# A helical minibinder against an Oscillospiraceae anti-sigma factor antagonist

A serine at the tip of a helix marked this site on the anti-sigma factor antagonist from an Oscillospiraceae bacterium. Beside it lay a leucine-rich patch edged with charged side chains, and the 69-residue minibinder covered the area with two helices.

Target: MKMQKDVTFSENEKTLIAYIKCDIDHHTARRMREKIDSELFLKKPQLLIIDFSDVGFMDSSGLGLILGRVERATALRASVRVVGLSPTLMKLVRLAGIERVPNLSVSK

Starting binder: NPQEEAEKKEDEMLKVMMVLLKRAMKLSDMADKSPAAKEELKKVKKQLEKERNKFRKFDREEYAKEQQQ

Modelled complex:
């Protein structure tokens, strides 16, 4: 990774926020999950928020990113919340049934 | 090697889900006007749920293997 940022983080006491900074495809998703998993392991939050506010496009790699983070967070006794989805991405997430996955919430 | 094969399998599963999602999006746009599209959308969403659950199981199993190392 050169100078391009694909995900940045902030935290408060028990919450880790991952801000996704570029569109999500096969390549970017792999880097994002590695960075998010590293932060999850290091910080051990009670809640991981994945913020999609800057994401204009994602393919199914974005769904894989979300679903895989649920598995990792669950193992670390944390929950996951997805926020900031555009209307188009929200429709995609809802068609995939992501809202019905245990330990995961989707909000505006 | 085994890790590369697991990543290839993951990518294949995600590709299948994307095909189904694109179809579901198109059918969703037609469902109010076409009973056939509405019925097909139900089938595609059910298949999407199956593929999503397969992906979750695969991902969970791969993580468990990593923790045993």
């Amino acid at each position: 990774m050169k100078m391009q940022k694909d995900v940045t983080f902030s935290e408060n006491e028990k919450t880790l926020i991952a801000y996704i900074k570029c569109d999500i495809d096969h390549h970017t998703a792999r880097r994002m999950r590695e960075k998010i998993d590293s932060e999850l392991f290091l910080k051990k939050p009670q809640l991981l928020i994945i913020d999609f506010s800057d994401v204009g496009f994602m393919d199914s790699s974005g769904l894989g990113l979300i679903l895989g983070r649920v598995e990792r967070a669950t193992a670390l006794r944390a929950s996951v919340r997805v926020v900031g989805l555009s209307p188009t991405l929200m429709k995609l997430v809802r068609l995939a049934g992501i809202e019905r996955v245990p330990n995961l919430s989707v909000s505006k | 090697n085994p890790q590369e094969e697991a990543e290839k399998k993951e990518d294949e599963m995600l590709k299948v889900m994307m095909v189904l999602l694109k179809r579901a999006m198109k059918l969703s746009d037609m469902a109010d006007k076409s009973p056939a599209a509405k019925e097909e959308l139900k089938k595609v969403k059910k298949q999407l749920e199956k593929e999503r659950n397969k992906f979750r199981k695969f991902d969970r199993e791969e993580y468990a293997k990593e923790q045993q190392q």

The structures and binding effects described here all came from prediction, and none was measured. Each candidate was built on the current lead, meaning the best design up to that point, and compared with it.

## Helix 1 and the nonpolar patch

The first candidate was M25Q+S28Q. Binder M25 rested on target K91 and L95, while S28 only grazed K91. Given these substitutions, the binder was predicted to bind no differently, so the starting design stayed. Q25 still lay against L95, and Q28 brushed it. This edge of the patch seemed to tolerate polar side chains.

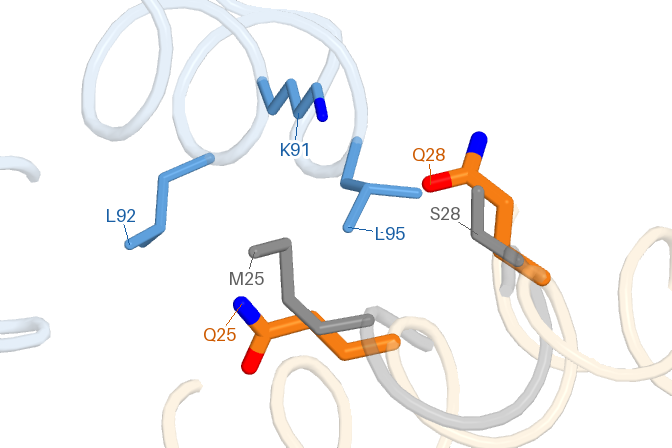
M25Q+S28Q beside target K91, L92 and L95, with old side chains in gray, new ones in orange and target residues in blue. Only one of the repeated predictions is pictured each time, with dashes for its possible hydrogen bonds; the text follows the consensus of the predictions, so the two can differ.

Next came M18Y+R52S. Binder M18 sat against target D59 and S60. R52 lay across target L67 and V101 and hydrogen-bonded to the backbone of A96 and G97. Once the pair was introduced, the modelled interaction was badly undermined. Y18 kept the methionine's partners, but S52 scarcely reached L67 and A96. Losing arginine's long stem and hydrogen-bonding tip was the likelier cause, though the tyrosine may have contributed.

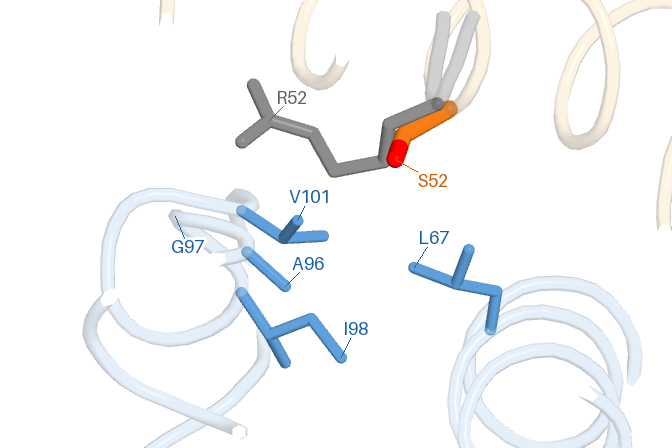
R52S near target L67, A96, G97 and V101.

M18Q+P35G changed the same methionine beside target D59 and S60, plus a binder proline with no steady target contact. Upon these substitutions, the complex was predicted to form more readily, and this became the current lead. Q18 kept the packing and added a hydrogen bond to the target's S60 backbone. An amide plausibly suited this helix tip, where backbone groups lack their usual partners. Binder L48 also settled onto target A96, while L21 lost touch with L95 and A96. The share owed to G35 could not be separated out.

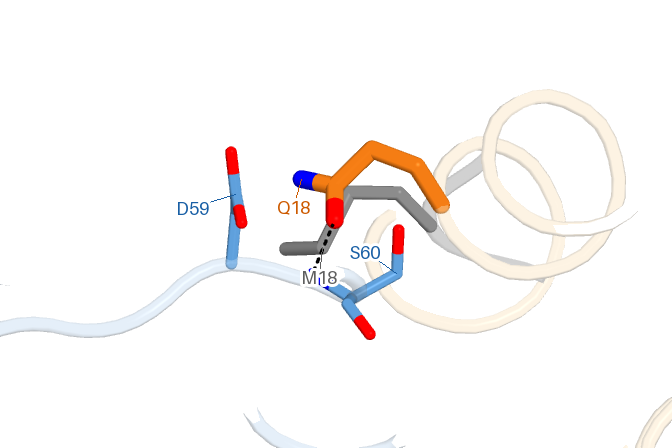
M18Q beside target D59 and S60.

## Helix 2 and the charged rim

In M25L+D59R, the old binder M25 touched target K91, L92 and L95, and binder D59 made a salt bridge and a backbone hydrogen bond with target R72. Compared with the current lead, the candidate was predicted to preserve affinity, and it was not adopted. L25 kept the same neighbors. R59 lay against target E71, close to the like charge of R33. Binder E66 picked up a salt bridge to R72, perhaps offsetting the one lost.

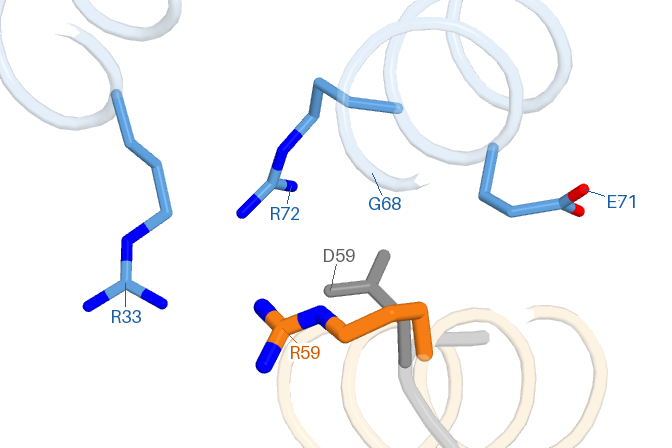
D59R among target R33, G68, E71 and R72.

R56M+Y63F followed. Binder R56 stretched over target L67, E71 and V101 and formed a salt bridge with E71, while Y63 rested on target R72 and A75. What the pair produced was essentially unaltered predicted binding, and the lead stood. M56 and F63 both kept the packing, and binder E66 again paired with R72. Neither the charge at 56 nor the hydroxyl at 63 appeared essential.

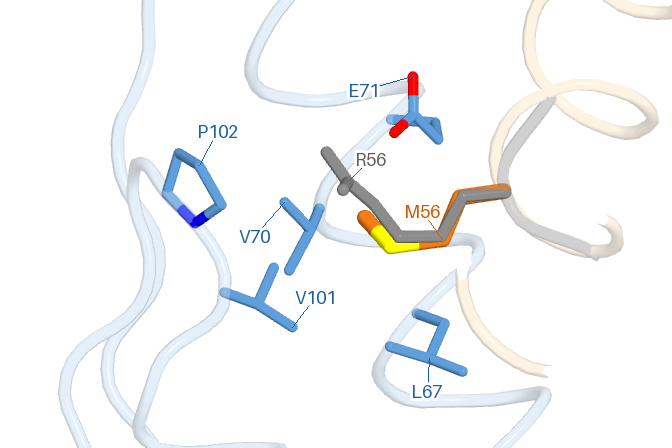
R56M against target L67, E71 and V101.

## Across both helices

With M17Q+D29T, the binder gave up a methionine that skimmed target S60 and an aspartate paired with target K91. Given these changes, it was expected to bind far worse. Q17 lightly touched S60 and L67, T29 found no steady partner, and binder L48 came away from target A96. The missing salt bridge was a reasonable suspect, but the contacts did not fully explain so large a drop.

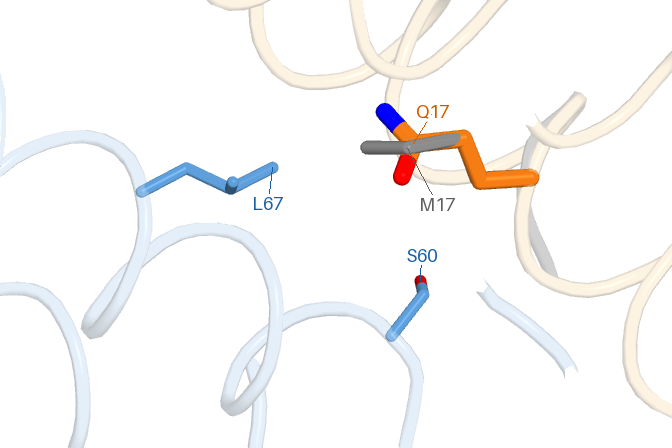
M17Q near target S60 and L67.

L48P+R56S replaced the binder leucine on target A96 and the arginine spanning target L67, E71 and V101. Once both were in place, the predicted interaction was severely weakened, and no reliable binding pose emerged. Proline probably disrupted helix 2, since it cannot donate a backbone hydrogen bond. Serine was also likely too short to cover the arginine's surface.

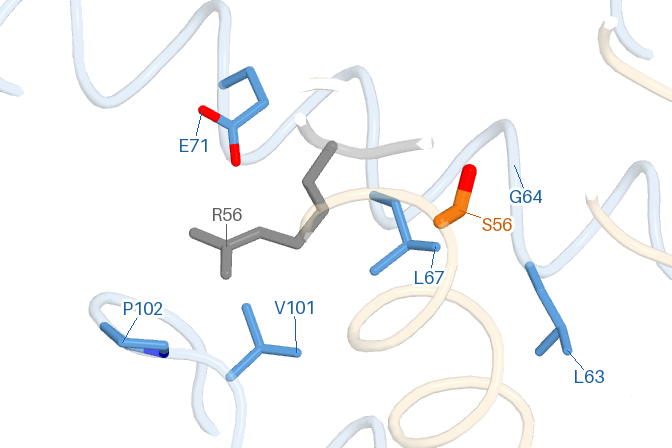
R56S laid onto the earlier design's pose, near target L67, E71 and V101.

R56L+Y63N returned to that arginine over target L67, E71 and V101, and to the binder tyrosine on target R72 and A75. Upon substitution, the modelled complex formed about as readily, leaving the lead unchanged. L56 retained the packing, and N63 hydrogen-bonded to R72 and the E71 backbone. Binder E66 took over from binder D59 as R72's salt-bridge partner. As with methionine, aliphatic coverage seemed sufficient at 56.

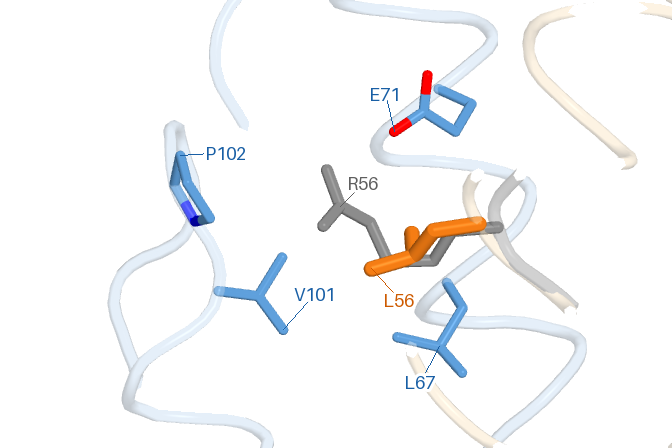
R56L against target L67, E71 and V101.

For L21W+D29L, the starting points were binder L21, nestled against target L63 and L92, and D29, paired with target K91. Relative to the current lead, these substitutions were predicted to reduce affinity. W21 reached further, adding target M58, D59 and S60 and a hydrogen bond to the L92 backbone, while L29 hardly met K91. The extra contacts brought no net gain, possibly because the ring crowded the site or because the salt bridge was gone.

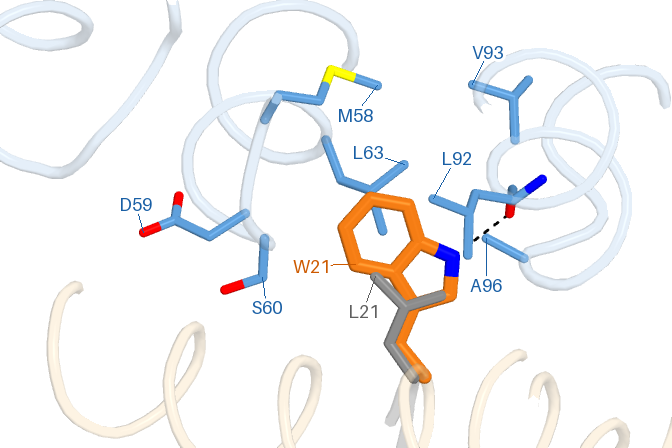
L21W among target M58, D59, S60, L63 and L92.

D11G+R56K altered binder D11, which hydrogen-bonded to target H26, and R56, which covered target L67, E71 and V101. The result was weaker predicted binding. G11 made no steady contact. K56 kept the E71 salt bridge and touched V101 but left L67, and binder D59 and R60 lost their salt bridges to target R72 and E71. Positive charge at 56 was apparently not enough, although glycine could also have loosened helix 1.

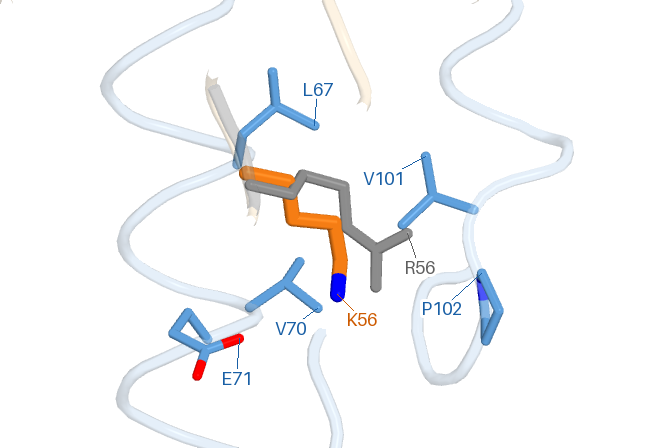
R56K near target L67, E71 and V101.

## The surface around target G64, L67 and A96

L41Q+F55E involved binder L41, only marginally in contact with target L95, and F55, which lay on target G64 and L67. With this pair, the binder was expected to bind far worse, and it had no dependable pose. Glycine leaves a flat spot on a helix that an aromatic ring can cover, so a carboxylate there was probably a poor match. Q41 may also have disturbed the binder's own packing.

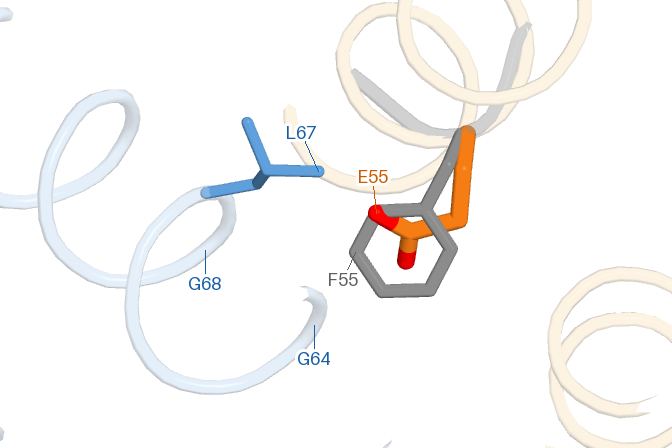
F55E laid onto the earlier design's pose, facing target G64, L67 and G68.

In L48M+E66A, binder L48 had rested on target A96, and E66 had just brushed target R72. Once these substitutions were made, the modelled interaction was largely preserved, and the lead was kept. M48 stayed on A96, suggesting that either nonpolar side chain served, and A66 had no steady contact. Binder R52 shifted its packing from target L67, I98 and V101 toward G97 without an evident net cost.

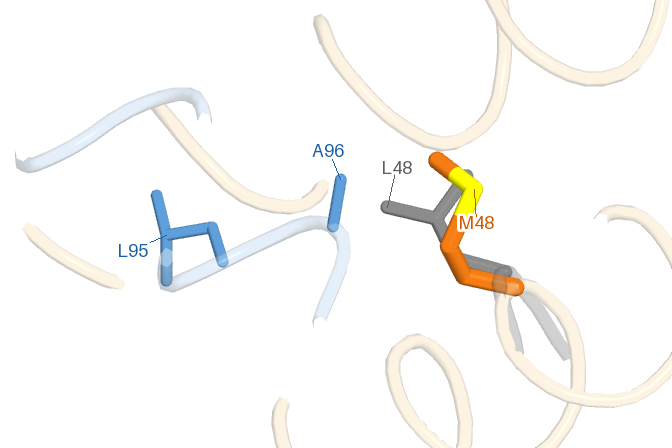
L48M beside target L95 and A96.

L21I+R56Y exchanged the binder leucine on target L63 and L92 and the arginine on target L67, E71 and V101. Upon these changes, the complex was predicted to form less readily. I21 kept its partners and added target S60, against which binder Q18 no longer packed. Y56 touched L67 and hydrogen-bonded to E71 but missed V101. A rigid ring may have fitted less well than an aliphatic chain, or isoleucine's branching may have displaced Q18.

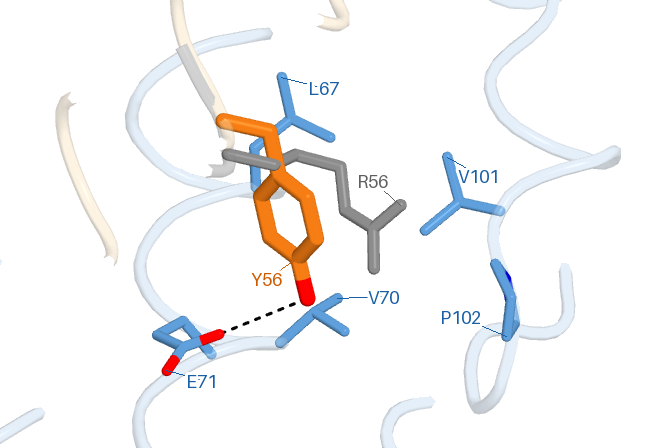
L21I's companion substitution, R56Y, near target L67, E71 and V101.

D29W+R52T took out the binder's partner for target K91, along with the arginine that lay on target L67, I98 and V101 and bonded to the A96 and G97 backbone. Compared with the current lead, it was predicted to lower affinity. W29 made no steady contact, and T52 reached only L67. This echoed the earlier losses at both positions, without showing which mattered more.

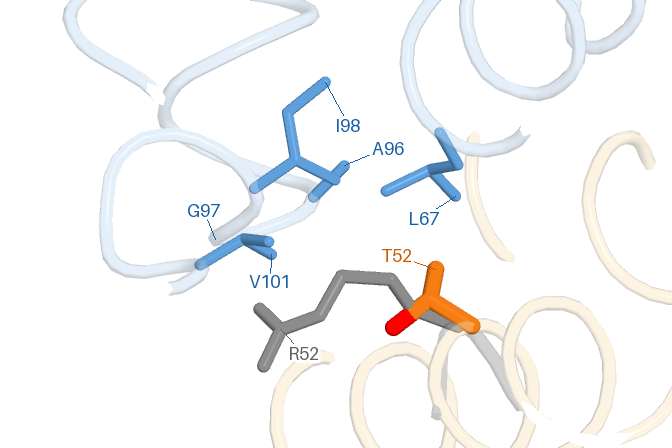
R52T near target L67, A96, G97, I98 and V101.

## From target S60 out to the edges

L14H+Q18L changed two binder residues facing target S60. L14 made a backbone hydrogen bond with it, while Q18 bonded to its backbone and packed against it and target D59. What followed was much weaker predicted binding. H14 kept its bond, but L18 barely reached S60, and the binder's D11 and L48 lost target H26 and A96, respectively. Losing the amide was a likely factor. Since methionine had been workable at 18, leucine's shorter, branched shape or the new histidine probably mattered too.

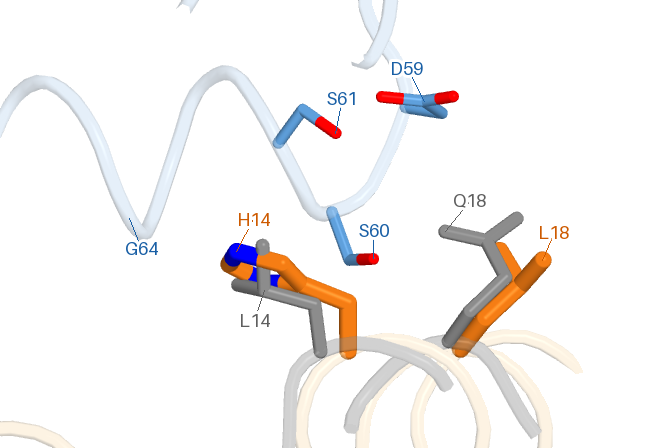
L14H+Q18L near target D59, S60, S61 and G64.

M25F+F55E replaced binder M25, on target K91, L92 and L95, and F55, on target G64 and L67. Given this combination, the binder was expected to bind worse. It adopted a different pose, with F25 against target F41, R72, A75 and L76, and E55 paired with target K35. Both candidates carrying E55 thus failed to hold the original pose, suggesting that the ring at 55 helped anchor it.

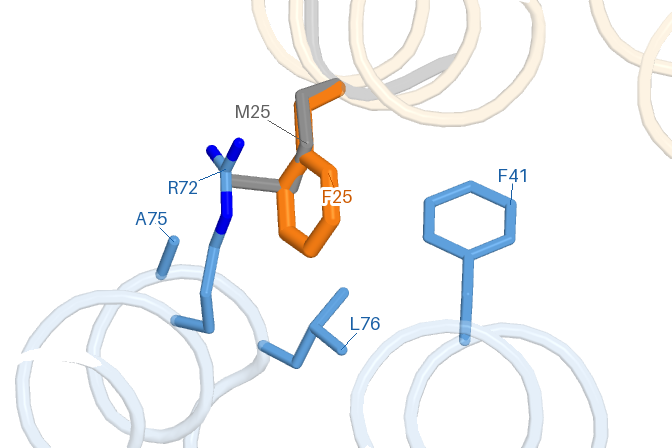
M25F with the old binder laid onto the new pose, near target F41, R72, A75 and L76.

In E10H+D59E, the old binder E10 formed a salt bridge with target R33, and binder D59 made a salt bridge and a backbone hydrogen bond with target R72. Once both were replaced, the predicted interaction was strengthened, and this became the current lead. H10 only grazed R33, while E59 packed on target G68 and E71. Binder E7 and E66 took over the salt bridges to R33 and R72, and D11 lost its hydrogen bond to target H26. Glutamate's extra length and greater helix propensity may have helped, but neither substitution was tested alone.

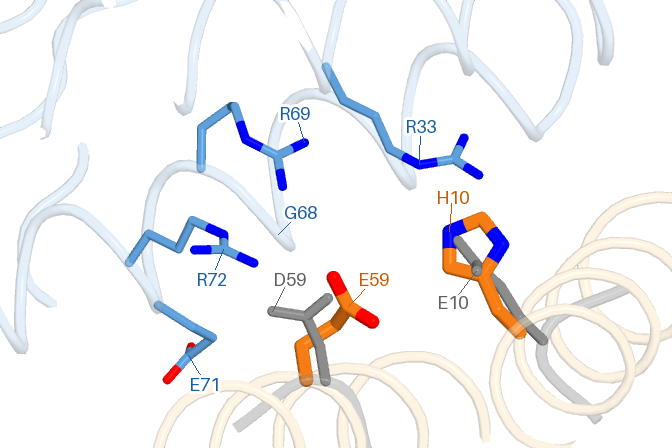
E10H+D59E among target R33, G68, E71 and R72.

## What this target wants

The best design overall carried E10H+M18Q+P35G+D59E. It was predicted to bind far better than the start, with a confidently modelled interface.

Final binder: NPQEEAEKKHDEMLKVMQVLLKRAMKLSDMADKSGAAKEELKKVKKQLEKERNKFRKFEREEYAKEQQQ

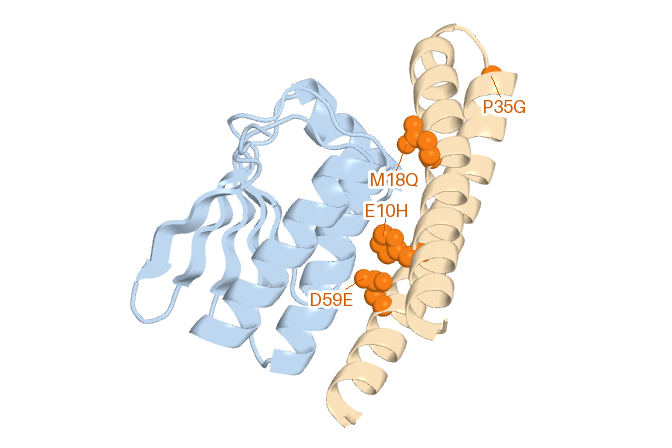
The whole final complex, with the target in pale blue, the binder in pale orange and side chains differing from the start as orange spheres.

Because substitutions came in pairs, preferences at single positions remained inferences. At the center, the predictions favored binder L21 on target L63 and L92, leucine or methionine at 48 on target A96, and an aromatic F55 over target G64 and L67. Binder position 56 suited a side chain that covered both target L67 and V101, with arginine, methionine and leucine all serving.

Around that center, they favored polar groups with the reach to meet the target's backbone: binder Q18 at S60, and R52 at A96 and G97. On the rim, they favored keeping binder D29 opposite target K91, E59 against target G68 and E71, and acidic partners for target R33 and R72, whose exact positions could vary. Binder positions 25 and 63 accepted both polar and nonpolar side chains.

The predictions argued against short residues at binder 52 or 56, a charge at 55, proline within helix 2, and removing the acid at 29. Candidates with leucine or tyrosine at 18, tryptophan or isoleucine at 21, or lysine or tyrosine at 56 were also predicted to bind less well.